Interviewer: The target is ferrous iron transport protein A from Planctomycetota: MSQTVSPTPAPDTPDLTGLTPMHQLKTHQVAEIKYVDASHDDIARLKSMGICQGRRIQLIQAGDPLILKVVGVRIGVSARLAKRVYAEPCCSSGKKC

The starting binder is a nanobody, numbered sequentially along its chain: QVQLQESGGGLVQPGGSLRLSCAASGRTDSIDTMSWFRQAPGKEREFVATALWRSGATFYADSVQGRFTVSRDNAKNTVYLQMNSLKPEDTAVYYCAIDLYDSSRLTPDYWGQGTQVTVSS

The two are predicted to dock like this:
């Protein structure tokens, strides 16, 4: 079997390296949402909570539900939904994002 | 339930390659992700790589980026881990794990038994 190192290069297959599923963020970590892998209903529910691509969030409390800070407001997000969301953690200072 | 069976582990020289396989059986209709973790002696288990079942998207721990490639065969409910440029630091028991869609668990829903990878020298 002549497998070249095919980088994940199926052209329509995203590489999420460097991203963290939202339920695995560390307490107090700030991150920017980059990708949502969910059904259309779950995407709609997340958006209604202010959770969408490009949104900056901070993990306040891990668990089920997660407590997030989004646009200055704390919200609870079920672990089921949080696992749909992939975010890029900000630098340790949290100010760079 | 779901059963996971890893295979492909073994002894290899530094710079060598191995290909691990993990086959899922049982109630597999709701697989969301299949992932690889590893645990070296005296260390906590750590994430290695994930393949998302729906999109085919992948992601890797920094320590293996560029050297390991995860891939999936949805028809066989199997994930593979191609490990290239192996280093002694990659020595560990490698575990396959799956998450099911709609699970509320913060940890994987099912784990395999593990397969030993040893990079000697």
């Amino acid at each position: 079997m002549s497998q070249t190192v095919s980088p994940t290069p199926a052209p329509d297959t995203p590489d999420l390296t460097g991203l963290t599923p939202m339920h695995q963020l560390k307490t107090h970590q700030v991150a920017e949402i980059k990708y949502v892998d969910a059904s259309h209903d779950d995407i709609a529910r997340l958006k209604s909570m202010g959770i969408c691509q490009g949104r900056r969030i901070q993990l306040i409390q891990a668990g089920d539900p997660l407590i997030l800070k989004v646009v200055g407001v704390r919200i609870g997000v079920s672990a089921r939904l949080a696992k749909r969301v992939y975010a890029e953690p900000c630098c340790s200072s949290g100010k760079k994002c | 339930q779901v059963q996971l069976q890893e295979s492909g582990g073994g002894l290899v020289q530094p710079g060598g390659s191995l290909r691990l396989s993990c086959a899922a059986s049982g109630r597999t209709d709701s697989i969301d992700t299949m992932s690889w973790f590893r645990q070296a002696p005296g260390k906590e288990r750590e994430f290695v790589a994930t393949a998302l079942w729906r999109s085919g998207a992948t992601f890797y721990a920094d320590s293996v980026q560029g050297r390991f490639t995860v891939s999936r065969d949805n028809a066989k409910n199997t994930v593979y881990l191609q490990m290239n440029s192996l280093k002694p630091e990659d020595t560990a028991v490698y575990y396959c794990a799956i998450d099911l869609y709609d699970s509320s668990r913060l940890t994987p829903d099912y784990w395999g038994q593990g397969t030993q990878v040893t990079v000697s020298s």

Designer: Every structure and binding outcome here is computed rather than measured.

Interviewer: The binder's A57, in CDR2, rests against the target's P14 and L16. Would A57V likely compromise the binder's hold?

Designer: Yes, the predicted hold is far weaker, and the variant has no reliable placement on the target. Alanine's methyl group probably fits closely against this target loop, leaving too little room for a branched valine. A57 stays.

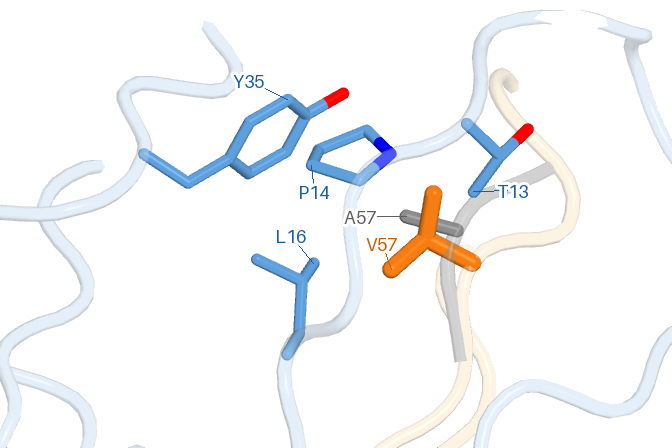
A57V beside target T13, P14, L16 and Y35, with the old side chain gray, the new one orange and target residues blue. Only one of the repeated predictions is pictured each time, with dashes for its possible hydrogen bonds; the discussion ignores those that don't recur across predictions.

Interviewer: In CDR1, the binder's D32 forms a salt bridge with target R84 but lies near the like-charged target D37. Assess whether D32G is likely to gain or lose affinity.

Designer: It is likely to gain affinity. Glycine hardly reaches either residue, but the binder's D99 now forms salt bridges with target K83 and R84, and its L52 meets target Y35. Removing the side chain may ease repulsion and let the loops settle, with D99 taking over the pairing with R84. D32G becomes the best design so far.

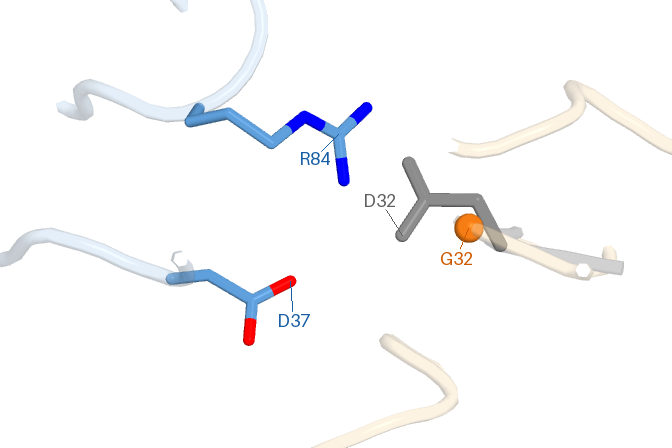
D32G with target D37 and R84.

Interviewer: The binder's G32 only grazes target D37 and R84. In which direction does G32E push binding?

Designer: Sharply downward in the prediction, with no dependable binding arrangement. Glutamate could in principle pair with R84, but it probably brings back the repulsion from D37 and needs more room than aspartate did. Glycine is kept.

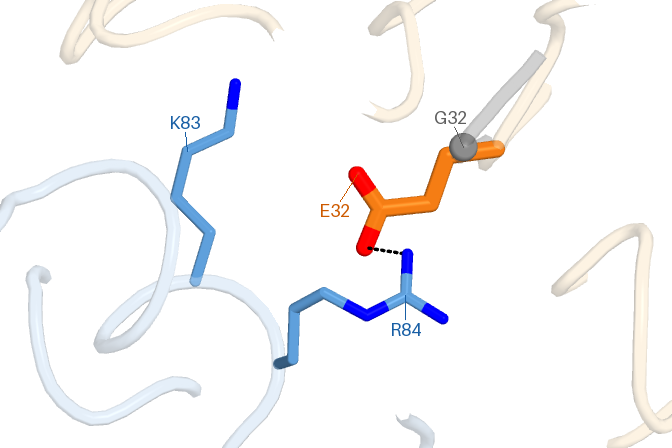
G32E with target K83 and R84.

Interviewer: In CDR3, the binder's R105 hydrogen-bonds to target K83 through its own backbone. Does R105F improve binding?

Designer: No, it makes predicted binding worse. Phenylalanine keeps the backbone bond, while the binder's L52 loses touch with target Y35. The local contacts don't explain the decline, and R105 is retained.

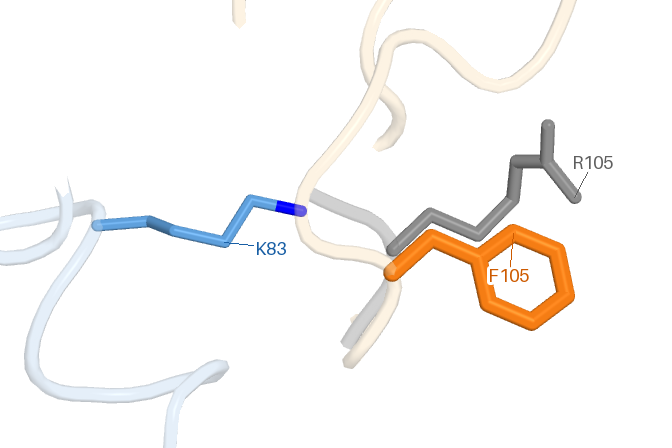
R105F with target K83.

Interviewer: The binder's L52, in CDR2, lies against target Y35, D37 and Y86. Would L52R likely compromise the hold?

Designer: Yes, severely, according to the model, which finds no convincing complex. Although D37 offers an opposite charge, leucine probably suits the tyrosine rings far better than a long, charged arginine, which would also sit near target R84. L52 stays.

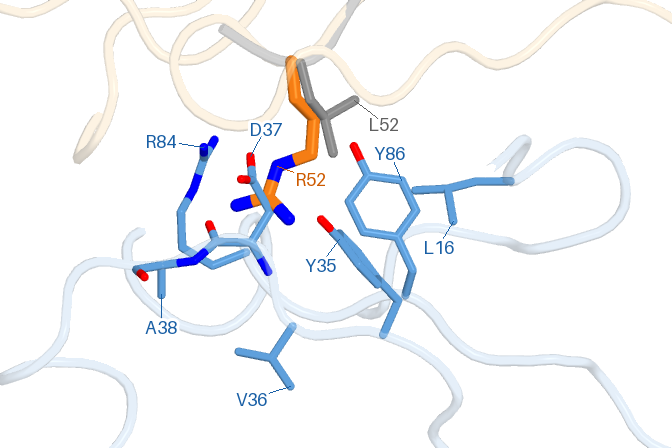
L52R overlaid on the earlier design's pose, with target residues including Y35, D37, R84 and Y86.

Interviewer: The binder's L106, in CDR3, touches target H23. Assess whether L106I is likely to gain or lose affinity.

Designer: It is likely to lose a great deal, and its position on the target becomes uncertain. The two residues are equal in size and both hydrophobic, so shape is the probable cause. Isoleucine branches right beside the backbone, which may disturb the loop or its fit against H23. Leucine remains.

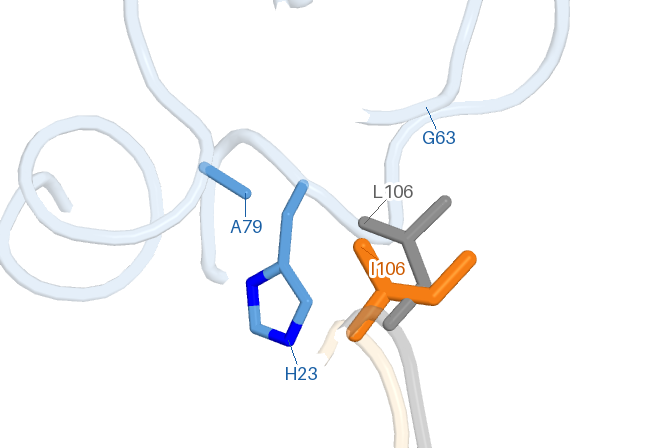
L106I with target H23, G63 and A79.

Interviewer: In CDR2, the binder's T58 makes backbone-to-backbone hydrogen bonds with target P14 and L16. In which direction does T58A push binding?

Designer: Nowhere much; predicted binding stays put. Alanine only brushes target P14, L16 and T17. The binder's L52 gains contact with target L16, and its D99 loses the salt bridge to target R84. These shifts may balance out, and threonine's side chain seems dispensable. The change is not carried forward.

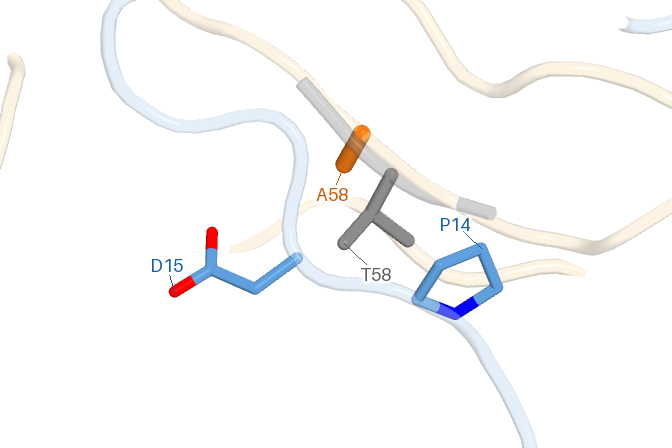
T58A with target P14 and D15.

Interviewer: The binder still has L106 against target H23. Does L106V improve binding?

Designer: No, predicted binding is much worse, with no trustworthy docking. Valine shares isoleucine's early branch and is shorter as well. Together, the variants suggest that this spot needs leucine's particular shape, so it stays.

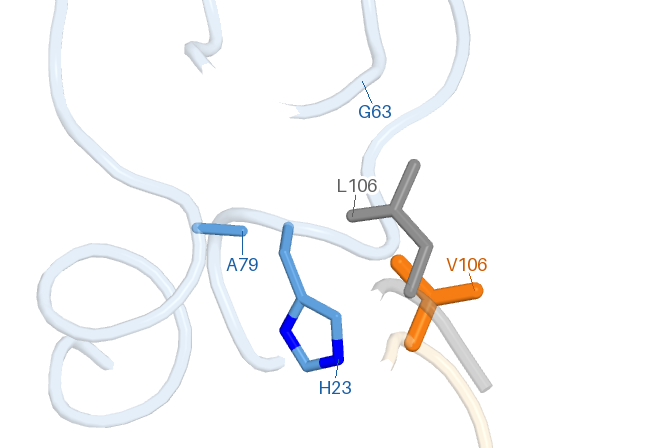
L106V with target H23, G63 and A79.

Interviewer: Back at the binder's G32, in faint contact with target D37 and R84, would G32I likely compromise the hold?

Designer: Yes, the expected loss is large, and no clear binding mode emerges. Isoleucine is uncharged, so repulsion cannot be the whole story here. Its bulk may crowd the site or restrict CDR1, and it offers nothing to the charged neighbours. G32 is kept.

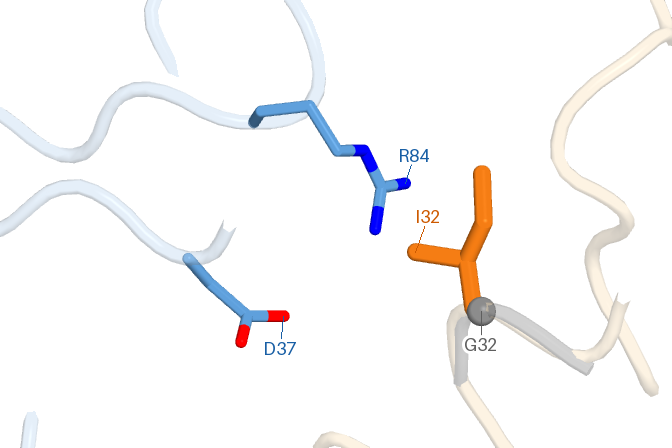
G32I overlaid on the earlier design's pose, with target D37 and R84.

Interviewer: The binder's Y101, in CDR3, presses against target A38 and R84, and hydrogen-bonds to target D42 and the backbone of S39. Assess whether Y101I is likely to gain or lose affinity.

Designer: It is likely to lose heavily; the model cannot place it with confidence. Isoleucine has neither the flat ring nor the hydroxyl, so it probably gives up both packing and hydrogen bonding. Y101 stays.

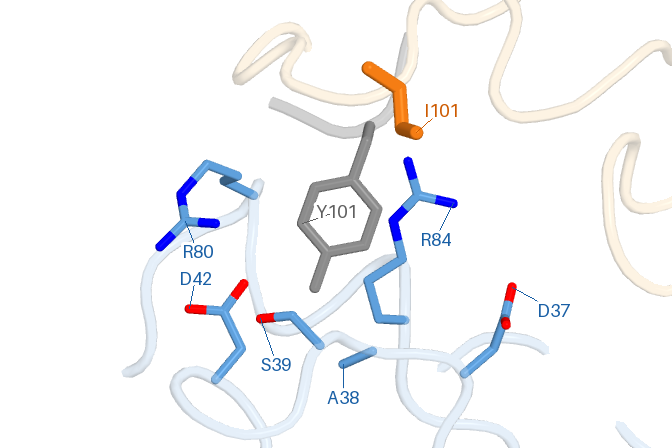
Y101I with target residues including A38, S39, D42 and R84.

Interviewer: Take that same tyrosine, with its contacts to target A38, S39, D42 and R84. In which direction does Y101L push binding?

Designer: Steeply downward in the prediction, again without a credible complex. Leucine fares like isoleucine, so the position of the branch seems not to be the issue. A purely hydrophobic side chain is probably a poor partner for this polar patch, and tyrosine remains.

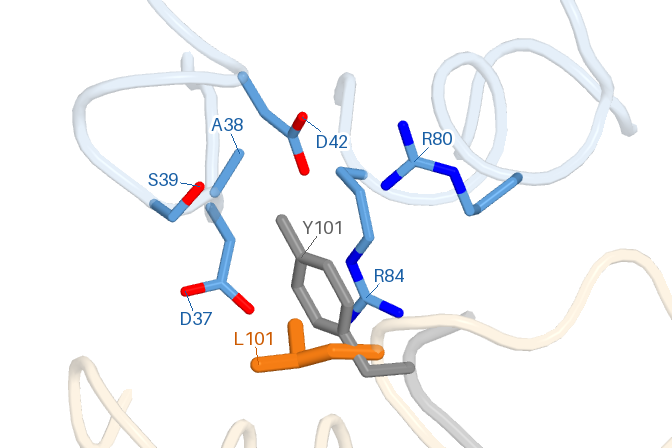
Y101L with target residues including A38, S39, D42 and R84.

Interviewer: The binder's G32 still makes little contact with target D37 and R84. Does G32N improve binding?

Designer: No, it is predicted to be far worse, with no settled placement. Asparagine resembles the original aspartate without its charge, so glycine's advantage more likely comes from its small size or backbone freedom. Aspartate may have been tolerated thanks to its salt bridge with R84. Glycine stays.

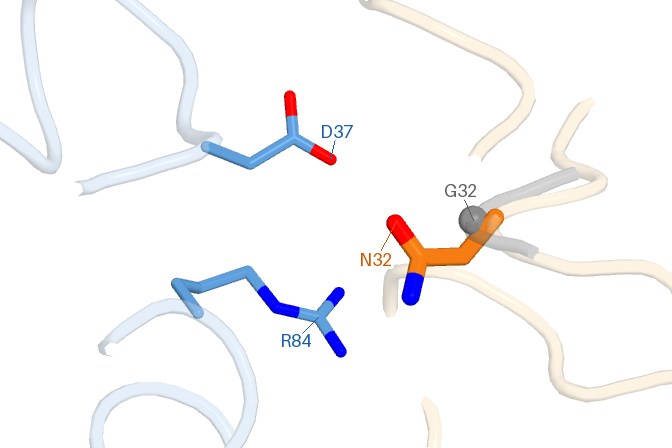
G32N with target D37 and R84.

Interviewer: The binder's Y101 packs against target A38 and R84 and bonds to S39 and D42. Would Y101F likely compromise the hold?

Designer: Yes, the computed hold drops drastically, and the docking becomes unreliable. Phenylalanine keeps the ring and lacks only the hydroxyl. All the replacements here lack that group, which points to its hydrogen bonding as the key contribution. Y101 is retained.

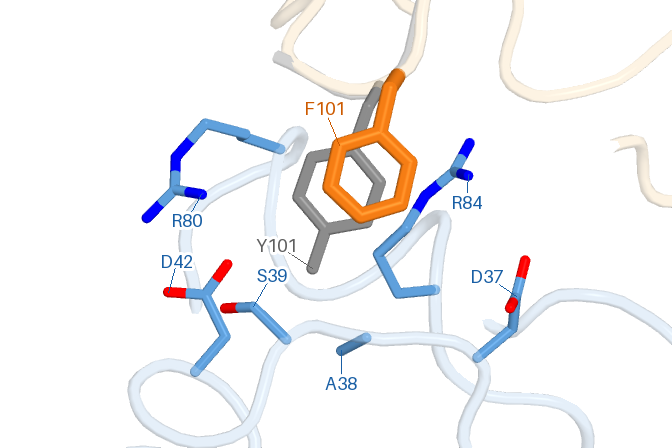
Y101F with target residues including A38, S39, D42 and R84.

Interviewer: The binder's S104, in CDR3, just skims target D64, A79, R80 and K83. Assess whether S104N is likely to gain or lose affinity.

Designer: It is likely to gain. Asparagine settles against target D64 and R80 and hydrogen-bonds to the backbone of R80, in a helix. Its longer polar side chain probably spans a gap that serine leaves open. That appears to outweigh losing the salt bridge from binder D102 to target R80 and the contact from binder L52 to target Y35. D32G/S104N is now the best design so far.

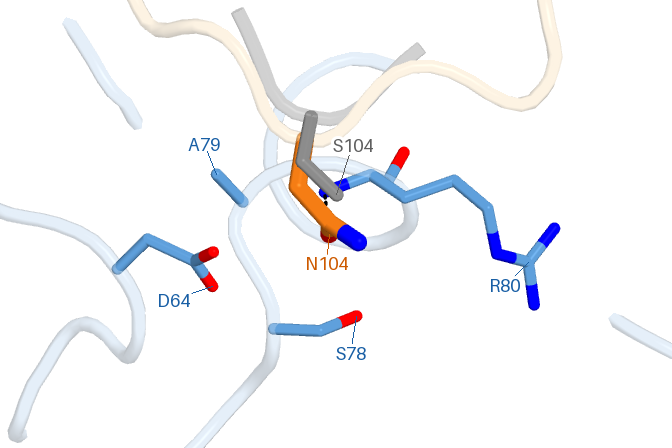
S104N with target D64, S78, A79 and R80.

Interviewer: The binder's T58 still pairs its backbone with those of target P14 and L16. In which direction does T58Y push binding?

Designer: Upward, by the prediction. Tyrosine keeps the backbone bonds and adds packing against target P9, P14 and D15. The binder's L52 also reaches target L16, while its framework Q65 loses a hydrogen bond to target T17. Aromatic rings pack well against prolines, which could explain why tyrosine helps where alanine makes little difference. D32G/T58Y/S104N becomes the best design so far.

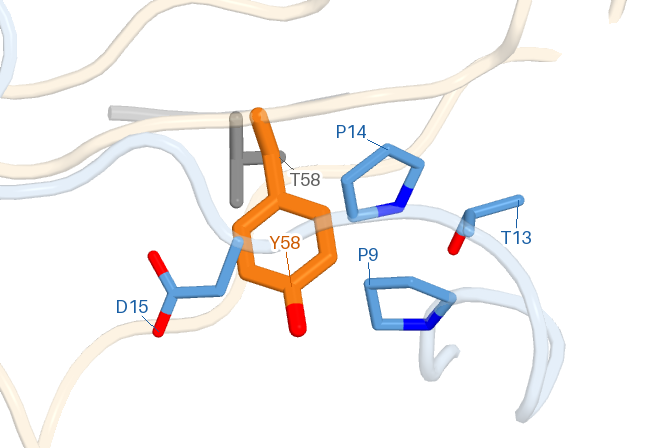
T58Y with target P9, T13, P14 and D15.

Interviewer: In that design, the binder's N104 sits against target D64 and R80 and hydrogen-bonds to the backbones of A79 and R80. Does N104L improve binding?

Designer: No, predicted binding is much worse. Leucine makes only glancing contact with target D64, A79, R80 and K83. The binder's D102 regains its salt bridge to target R80, but its L52 and D99 lose packing against target L16 and K83, respectively. Leucine is close to asparagine in size, so the polar amide is probably what matters. N104 stays.

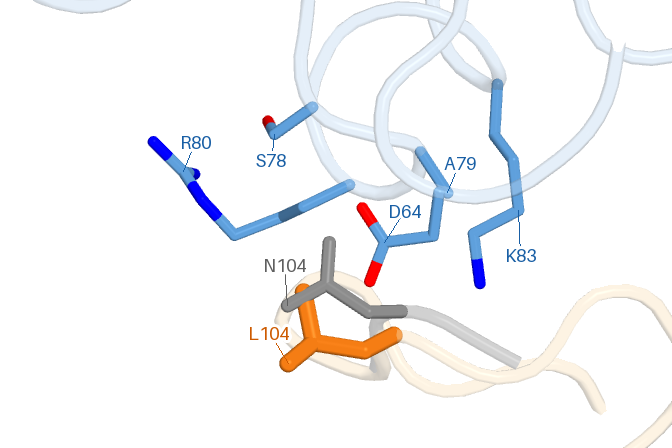
N104L with target D64, S78, A79, R80 and K83.

Interviewer: The binder's L100, in CDR3, has only marginal contact with target K83. Would L100S likely compromise the hold?

Designer: Unlikely; the hold probably stays the same. Serine is just as loosely engaged with K83, which suggests that this side chain contributes little to the interface. The change is not adopted.

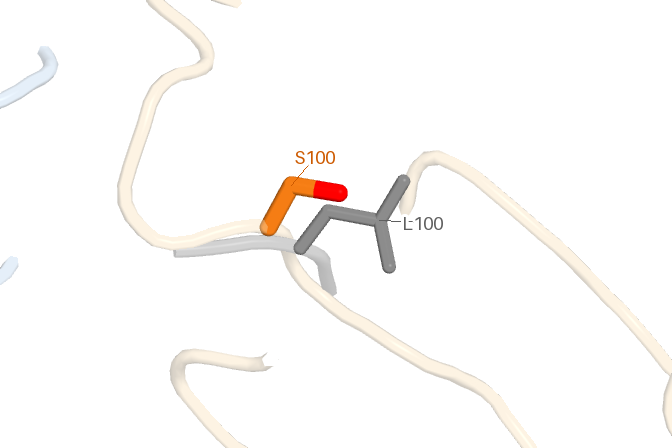
L100S, with no target residue near enough to be drawn.

Interviewer: Which design comes out best overall?

Designer: D32G/T58Y/S104N, which has a confidently modelled interface and is predicted to bind far better than the starting nanobody. Its sequence is: QVQLQESGGGLVQPGGSLRLSCAASGRTDSIGTMSWFRQAPGKEREFVATALWRSGAYFYADSVQGRFTVSRDNAKNTVYLQMNSLKPEDTAVYYCAIDLYDSNRLTPDYWGQGTQVTVSS

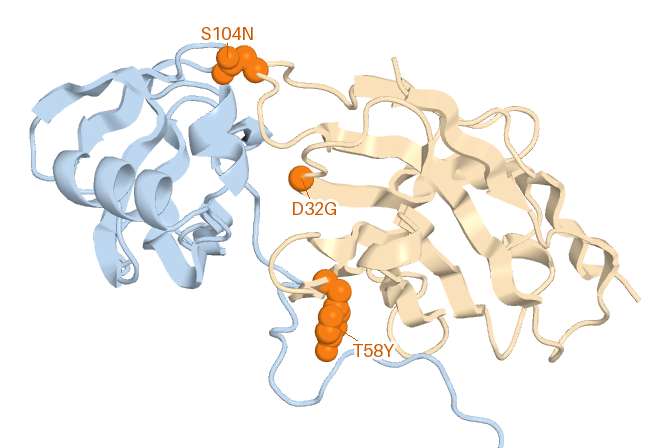
The whole final complex, with the target pale blue, the binder pale orange and side chains that differ from the start as orange spheres.

Interviewer: What does this target want from a binder?

Designer: The predictions favor a grip shared between CDR2 and CDR3. In CDR2, they favor a small alanine at 57 against target P14 and L16, and a tyrosine at 58 that covers target P9 and P14 while keeping its backbone bonds. Leucine at 52 and phenylalanine at 59 lie against target L16 and Y86, though 59 is untested.

In CDR3, they favor polar groups in the right places: tyrosine at 101 for target S39 and D42, and asparagine at 104 for the target backbone at A79 and R80. The binder's D99, also untested, pairs with target K83 and R84. Leucine is preferred at 106, beside target H23, and arginine over phenylalanine at 105, while 100 accepts leucine or serine. In CDR1, glycine does best at 32.

The predictions argue against a side chain at binder position 32, valine at 57, arginine at 52, early branching at 106, and purely hydrophobic replacements at 101 or 104. Even changes that look conservative, such as dropping a hydroxyl or moving a methyl group, can be costly in this modelled interface.